Researcher: The binder covers a surface of loops and helix ends, together with the start of the target's chain. The target is orotidine 5'-phosphate decarboxylase from Vulcanisaeta, and the binder is an 85-residue helical minibinder.

Target: MILRSTGIILALDVEWSVDRSIAFLNDLSELIDAVKVGWYQLLNMGPQGIRELTTNVDKYFLADLKLGDVAHINEYVIKKMHELGINGVIMHAITGRENLITTVNTAHKLGVDIYLLVSMSSGGELYDSNLRYNVSLGMSLNVSGFIVPATKPSVIRQVRTMVGGGYQLLSPGIGVQGGKPGCAIANGADFEIIGRAIINSESPRKAALDLLNSIRGAGC

Starting binder: MDEDEKEVEKIEIKLMVLRVEEFFLQRIINNMEYKYKFVGKKMSEEEEEMLEKYKKELEEVVKEHRKLVKKLRKVDERIEEEEKQ

Folding the sequences together gives this model.
Amino acid sequence: MILRSTGIILALDVEWSVDRSIAFLNDLSELIDAVKVGWYQLLNMGPQGIRELTTNVDKYFLADLKLGDVAHINEYVIKKMHELGINGVIMHAITGRENLITTVNTAHKLGVDIYLLVSMSSGGELYDSNLRYNVSLGMSLNVSGFIVPATKPSVIRQVRTMVGGGYQLLSPGIGVQGGKPGCAIANGADFEIIGRAIINSESPRKAALDLLNSIRGAGC
Amino acid sequence: MDEDEKEVEKIEIKLMVLRVEEFFLQRIINNMEYKYKFVGKKMSEEEEEMLEKYKKELEEVVKEHRKLVKKLRKVDERIEEEEKQ
């Protein structure tokens, strides 16, 4: 699981070189608890570039590929992510019970965490209609936690009530996407996922410190 | 080969045990923090010490879990190299 010190997960949603990414992440090291990588890294720097990141940056790495394929494809990807030094993977909840069972079992054997996407900021009508089912399914499979958007604080509260204290809630959508800094954690999330608001800042360290102060401040 | 397979199975069992410990500790910590954050009560000095003890224990469990994952990766790499020879 992700150790909470600051409650900040950095989404590395940028087309940077491996060397630039390493330098940037190491400069922010004490301000972030984990790094979220995804298609930006896989397509731009490839599997070898990701392995170089995870070798040279002492952080938890979360892969945001939103896995939603048949079980043997999901298992292949999880095994490859494990080989690259990835600690956790984001999956779609709407992939079918049997696909999730098989995939989560393989992840557990490798010590790879699964974070189940159960709500989305936009385009999530099927997720919202099936929230209780998908959260209950993730609990029965002993996933590490759930993705619930910072733009839906009432859904964060609802999921926290359903799962109690053992599961981690990760909330994307902070900043211009409508999520207020610190509000997701104030409503029961464990982490806020932030990307461009830190990366595109004139001072990324100051932006991260301001978010940390909002998280440690009282609320929403 | 059989020794490497036994080592993999031993690590897998330990990862499952550590995962249960992570879940249990996270539940205790969140329930303690939720009680005081949303009910508006202040923690006693004894309660604050207990919370910090659980957080430290969770840190140790998570670090051990990550260490075993790295060890498993090295064992898997050794098995793959031996199979190519």

Modeller: The binder's first helix lies across the target's H108, N142 to S144 and G165 to Y167. Its second runs past the target's M1, L3, G111 and H82. All structures and binding changes here are computed, not measured.

Researcher: The first design substitutes E to K at position 12, R to E at 27 and R to F at 66. The old residues touch the target's K109, G165 and Y60 respectively, and R66 hydrogen-bonds to the target's M1 backbone. Good or bad for binding?

Modeller: Very bad, in the prediction, with no reliable pose. Placing lysine beside the target's K109 or losing that hydrogen bond could contribute.

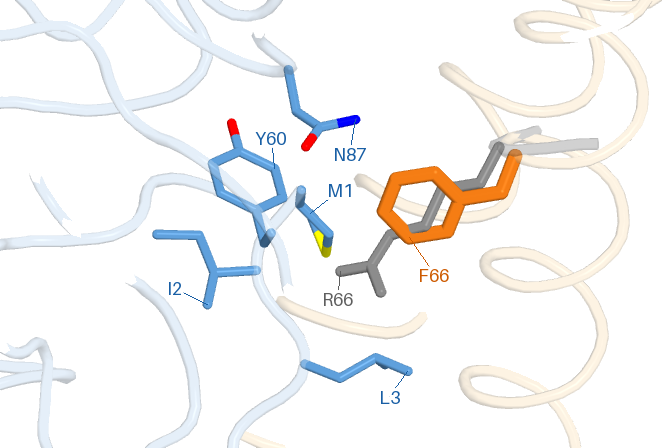
R to F at position 66 near the target's M1 and Y60, with the old side chain gray, the new one orange and target residues blue. Dashes in these pictures mark polar contacts in a single prediction; the discussion ignores those that don't recur across predictions.

Researcher: What happens with M to D at position 16 and R to K at 73? M16 has no steady partner, while R73 bonds to the target's H82 backbone and rests against its E83.

Modeller: Binding likely falls sharply, and the binder has no dependable placement. Lysine keeps the charge but may lack arginine's reach, though the aspartate could equally be responsible.

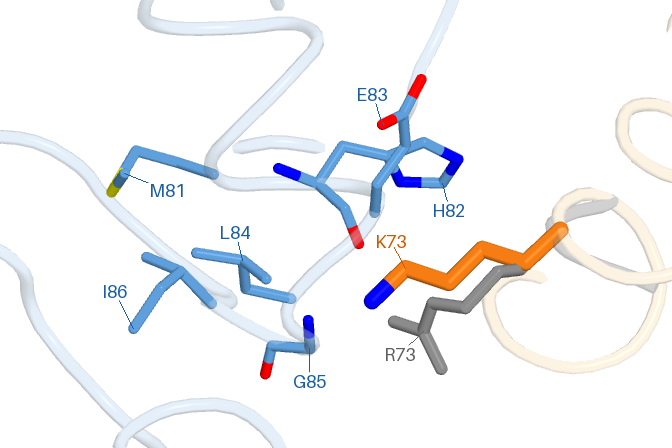
R to K at position 73 near the target's H82 and E83.

Researcher: Do V to I at position 62 and R to Y at 73 damage the interface? V62 sits against the target's M1 and L3, and R73 by its H82 and E83.

Modeller: Yes, binding likely suffers badly. The binder shifts, Y73 bonds to the target's H82, and I62 has no steady partner. R19 also loses its bonds to the target's N142 and S144, so the cost may be spread out.

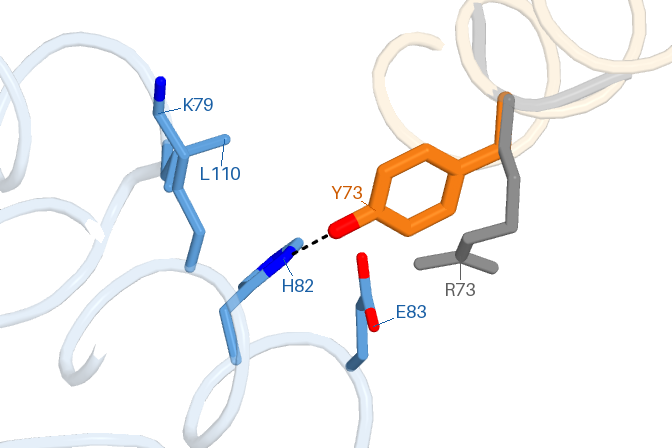
R to Y at position 73 near the target's H82 and E83.

Researcher: Take E to P at position 22, F to I at 38 and V to L at 69. E22 bonds to the target's M1 backbone, F38 grazes its A186, and V69 meets its G111. Better, worse or the same?

Modeller: Predicted to be far worse, with no trustworthy pose. Proline inside the first helix is a plausible cause, since it breaks helical hydrogen bonding.

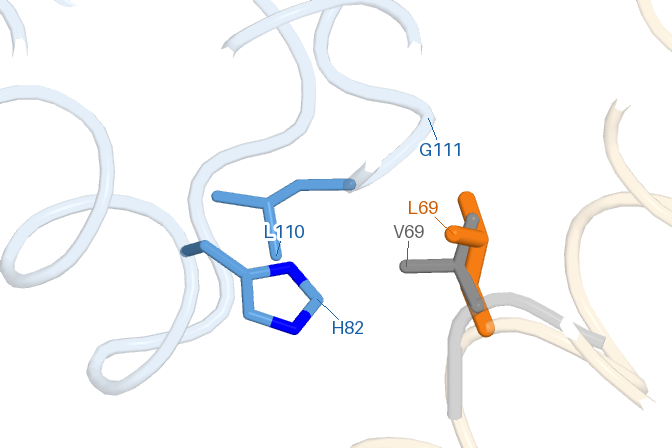
V to L at position 69 near the target's L110 and G111.

Researcher: Would L to E at position 15, E to D at 22 and V to I at 62 hurt? L15 skims the target's K109 to G111, E22 holds its M1, and V62 touches its M1 and L3.

Modeller: Yes, they are predicted to hurt greatly. The binder sits differently, with E15 and D22 lacking steady contacts and I62 touching only the target's L3. Losing hold of M1 may matter.

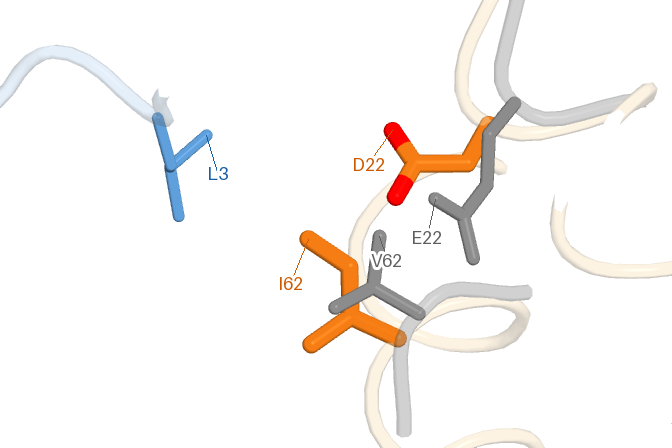
V to I at position 62 and E to D at 22, with the target's L3.

Researcher: Do R to E at position 19 and R to G at 27 improve binding? R19 bonds to the target's H108, S144 and the N142 and V143 backbone. R27 lies against its G165.

Modeller: No, predicted binding is much weaker, and no convincing pose emerges. Glutamate cannot donate hydrogen bonds to backbone carbonyls, and glycine may loosen the helix.

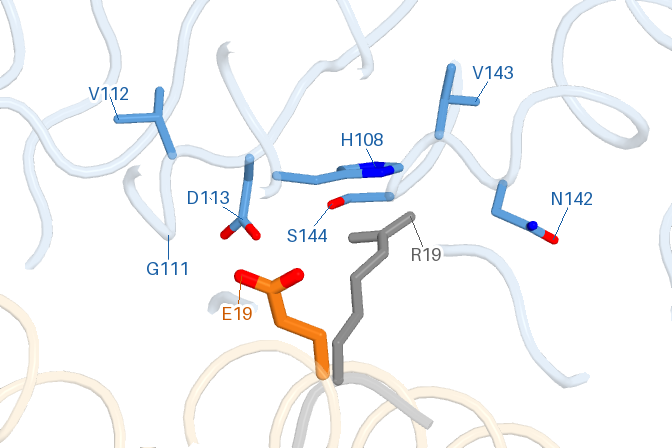
R to E at position 19 near the target's H108, N142, V143 and S144.

Researcher: Next are E to I at position 12, E to L at 22 and E to D at 59, which touch the target's K109, M1 and L3 respectively. Good or bad?

Modeller: Bad by a wide computed margin. The pose is too uncertain for contacts to explain why.

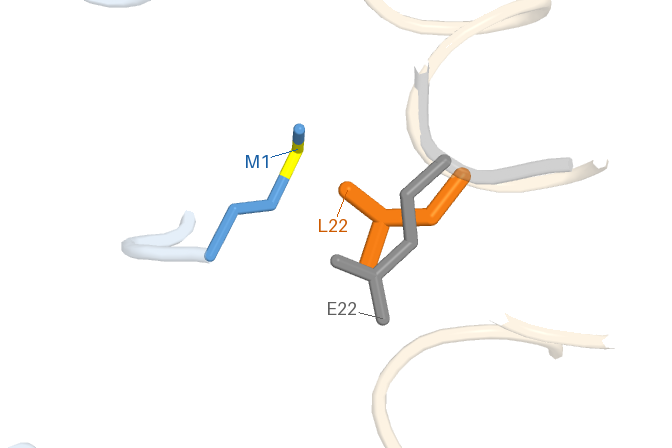
E to L at position 22 beside the target's M1.

Researcher: What happens with F to N at position 38, H to Y at 65 and R to N at 66? F38 brushes the target's A186, H65 meets its G111, and R66 reaches its M1 and Y60.

Modeller: Binding likely drops steeply, again without a reliable pose. Asparagine may be too short to replace R66, but nothing isolates that.

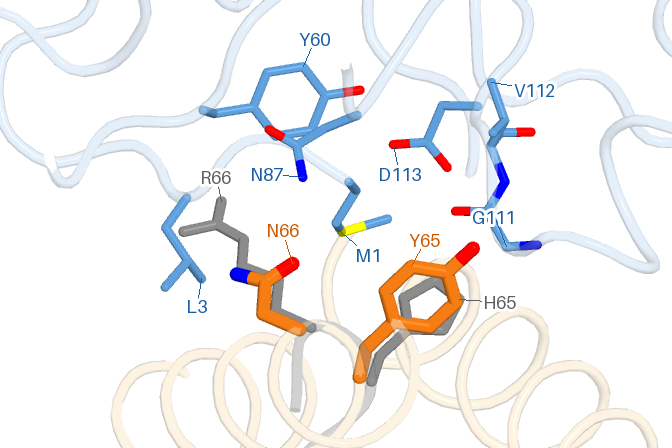
R to N at position 66 and H to Y at 65 near the target's M1, Y60 and G111.

Researcher: Do E to D at position 22 and V to I at 62 alone damage the interface? Both old residues touch the target's M1, and V62 also its L3.

Modeller: Yes, binding likely suffers heavily. In a different pose, D22 hardly reaches M1 and I62 keeps only L3. These modest changes suffice without the substitution at 15, suggesting a close fit around M1.

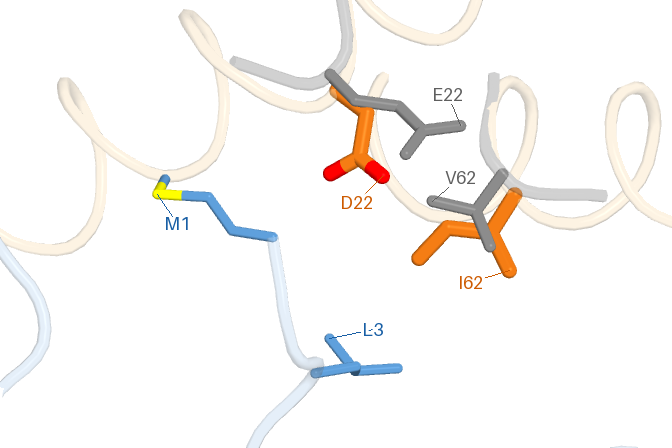
V to I at position 62 and E to D at 22 near the target's M1 and L3.

Researcher: How does K to Y at position 37, L to M at 72 and R to Y at 73 compare? K37 grazes the target's I185, L72 rests on its L110, and R73 contacts its H82 and E83.

Modeller: Far worse in the model, with no settled pose. Every design replacing R73 fares poorly, though each carries other substitutions.

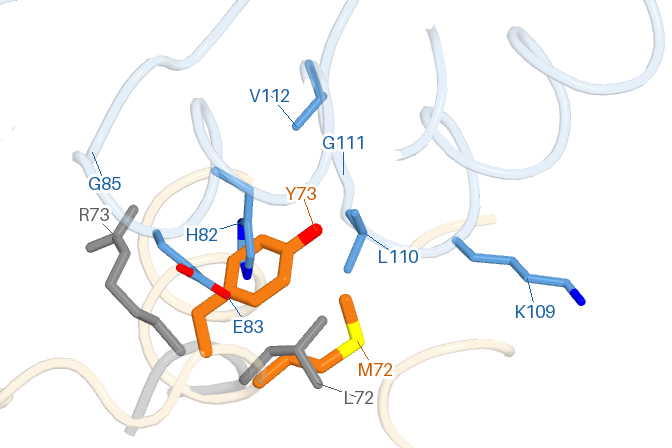
R to Y at position 73 and L to M at 72 near the target's H82, E83 and L110.

Researcher: Would E to Q at position 12 and R to Y at 19 hurt? E12 touches the target's K109, and R19 bonds to its H108 and N142 to S144.

Modeller: No, they should help, and this becomes the best design so far. Q12 keeps K109. Y19 lies against the target's H108 and G111 and bonds to its D113 and the G111 and V112 backbone. A ring tipped with a hydroxyl may suit this site by combining packing with hydrogen bonding, though Q12 may share the credit.

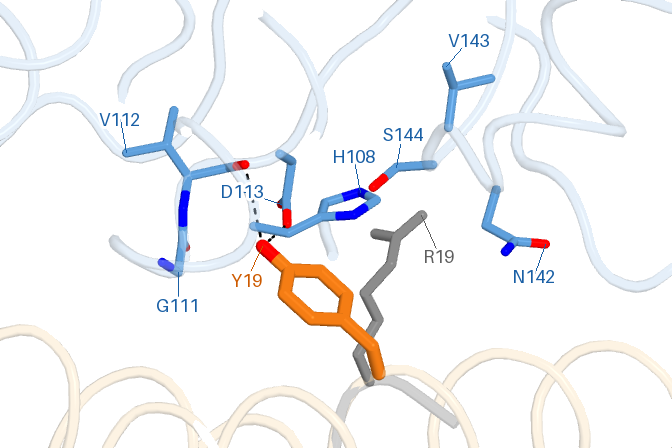
R to Y at position 19 near the target's H108, G111, V112 and D113.

Researcher: Keeping Q12 and Y19, do R to D at position 27 and K to L at 63 improve binding? R27 touches the target's G165, and K63 has no steady partner.

Modeller: No, predicted binding is far poorer. The binder adopts another pose in which neither new residue has a steady contact, leaving the cause unclear.

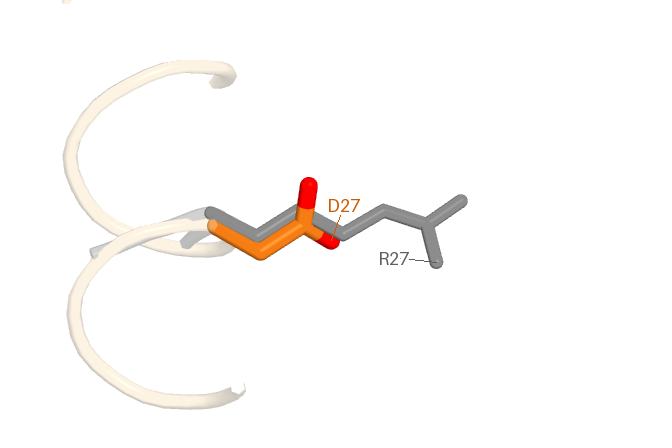
R to D at position 27, with no target residue close enough to draw.

Researcher: Consider F to K at position 23, R to D at 27 and E to K at 59. F23 covers the target's G166 and Y167, R27 its G165, and E59 its L3. Good or bad?

Modeller: Very bad, as modelled. K23 bonds to the target's V143 and G166 backbone, and D27 to that of G165 and G166. However, K59 scarcely reaches L3, Y19 leaves H108, and E22 loses its M1 bond. Those losses may outweigh the gains.

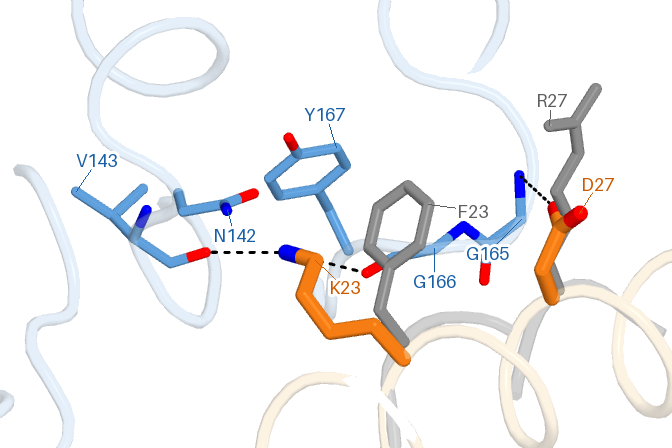
F to K at position 23 and R to D at 27 near the target's V143, G165, G166 and Y167.

Researcher: What happens with E to I at position 22, N to W at 30 and D to E at 76? E22 bonds to the target's M1 but sits near its like-charged D113. N30 bonds to its G165 backbone, and D76 skims its H82 and L110.

Modeller: Binding likely goes up, making this the best design so far. I22 rests on M1, W30 spreads over the target's R160, G164 and G165, and E76 bonds to H82. Removing charge repulsion, covering exposed glycines and lengthening the acid could each help.

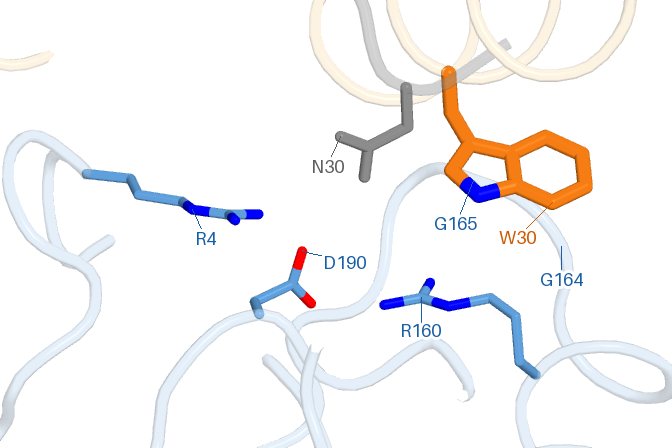
N to W at position 30 near the target's R160, G164 and G165.

Researcher: With those carried forward, do F to K at position 23 and R to D at 27 damage the interface? F23 covers the target's G166 and Y167, and R27 now bonds to its G165 backbone.

Modeller: No, binding likely holds, and the best design so far stays. K23 keeps the packing and bonds to the target's N142 and the V143 and G166 backbone, while D27 bonds to G165. The pair's earlier loss may reflect K59 or the different background.

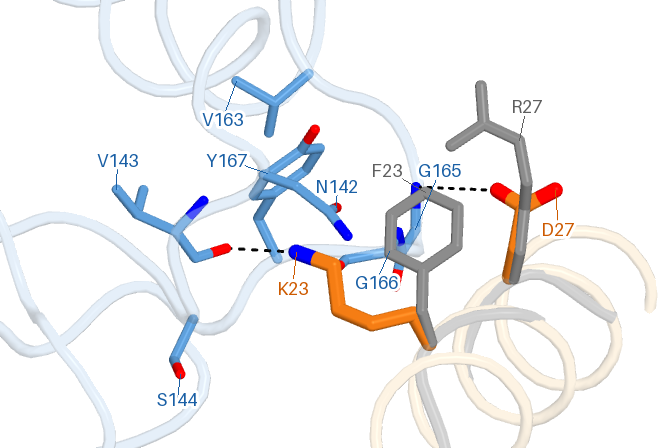
F to K at position 23 and R to D at 27 near the target's N142, G165, G166 and Y167.

Researcher: How does F to K at position 23, W to N at 30 and M to A at 50 compare? F23 covers the target's G166 and Y167, W30 its R160, G164 and G165, and M50 nothing steadily.

Modeller: About the same in the prediction, so none is kept. K23 bonds to the target's N142, V143 and G166, N30 regains the G165 bond, and A50 makes no steady contact. Tryptophan seems dispensable here, perhaps because polar contacts compensate.

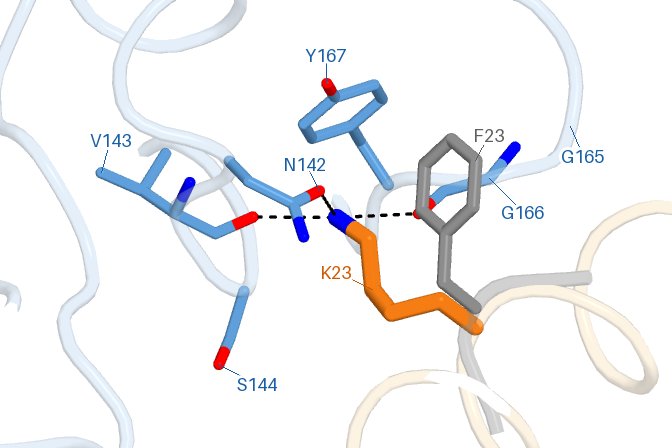
F to K at position 23 near the target's N142, V143, G166 and Y167.

Researcher: Would Q to I at position 12, L to W at 58 and H to Y at 65 hurt? The old residues touch the target's K109, M1 and G111 respectively.

Modeller: Yes, a large loss is predicted. I12 and Y65 keep their partners, but W58 meets L3 instead of M1, and Y19 loses its bonds to the target's H108 and V143. Extra bulk may disturb the fit.

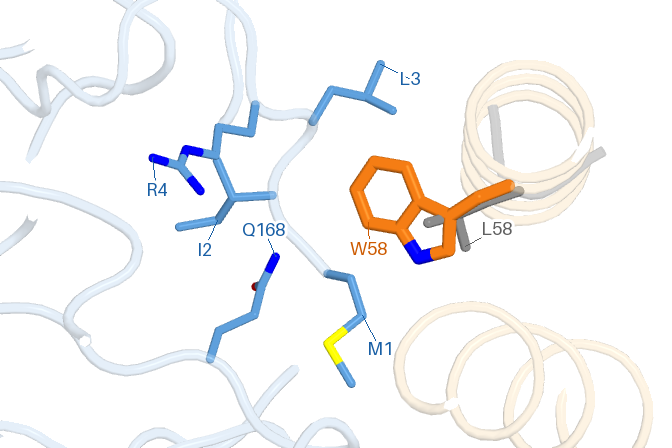
L to W at position 58 near the target's M1 and L3.

Researcher: Do V to Y at position 62, K to R at 63 and R to Y at 66 improve binding? V62 touches the target's M1 and L3, K63 now its L3, and R66 its M1 backbone and Y60.

Modeller: No, predicted binding is worse. The pose shifts, Y62 keeps only M1, R63 keeps L3, and Y66 merely brushes the area around Y60. Y19 loses its bonds to the target's H108, N142 and V143, perhaps because the new rings displace the binder.

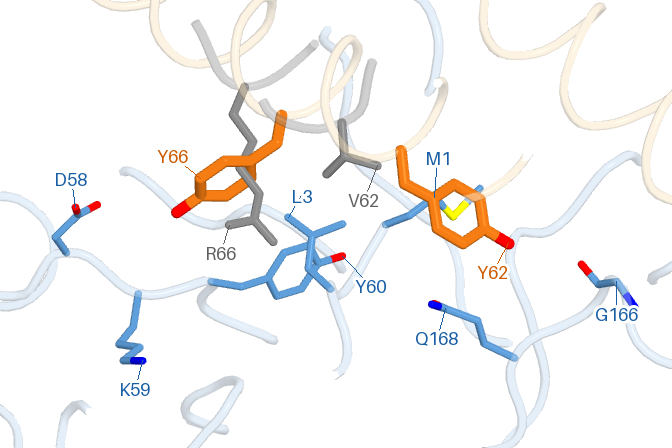
V to Y at position 62 and R to Y at 66 near the target's M1, L3 and Y60.

Researcher: Which design is best overall?

Modeller: The one with Q12, Y19, I22, W30 and E76. It has a confident modelled interface and is predicted to bind far better than the start.

Final binder: MDEDEKEVEKIQIKLMVLYVEIFFLQRIIWNMEYKYKFVGKKMSEEEEEMLEKYKKELEEVVKEHRKLVKKLRKVEERIEEEEKQ

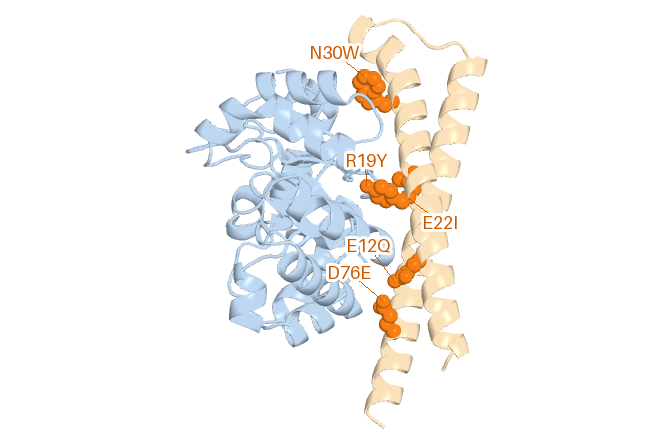
The final complex, with the target pale blue, the binder pale orange and changed side chains as orange spheres.

Researcher: What does this target want from a binder?

Modeller: The predictions favor tyrosine at binder position 19, which in the final design bonds to the target's H108 and N142 to S144, with glutamine at 12 beside its K109. They favor compact hydrophobic residues around the target's M1, namely I22, L58 and V62. Long side chains, R66, R73 and E76, reach the target's M1 backbone and H82. Binder positions 23, 27 and 30, facing the target's glycine-rich loop, can accept either packing or hydrogen bonding in the improved background.

The predictions disfavor designs with proline or aspartate at 22, glutamate at 19, more bulk at 58, 62 or 65, or replacements for R66 and R73. Because these substitutions come in groups, each individual preference remains an inference.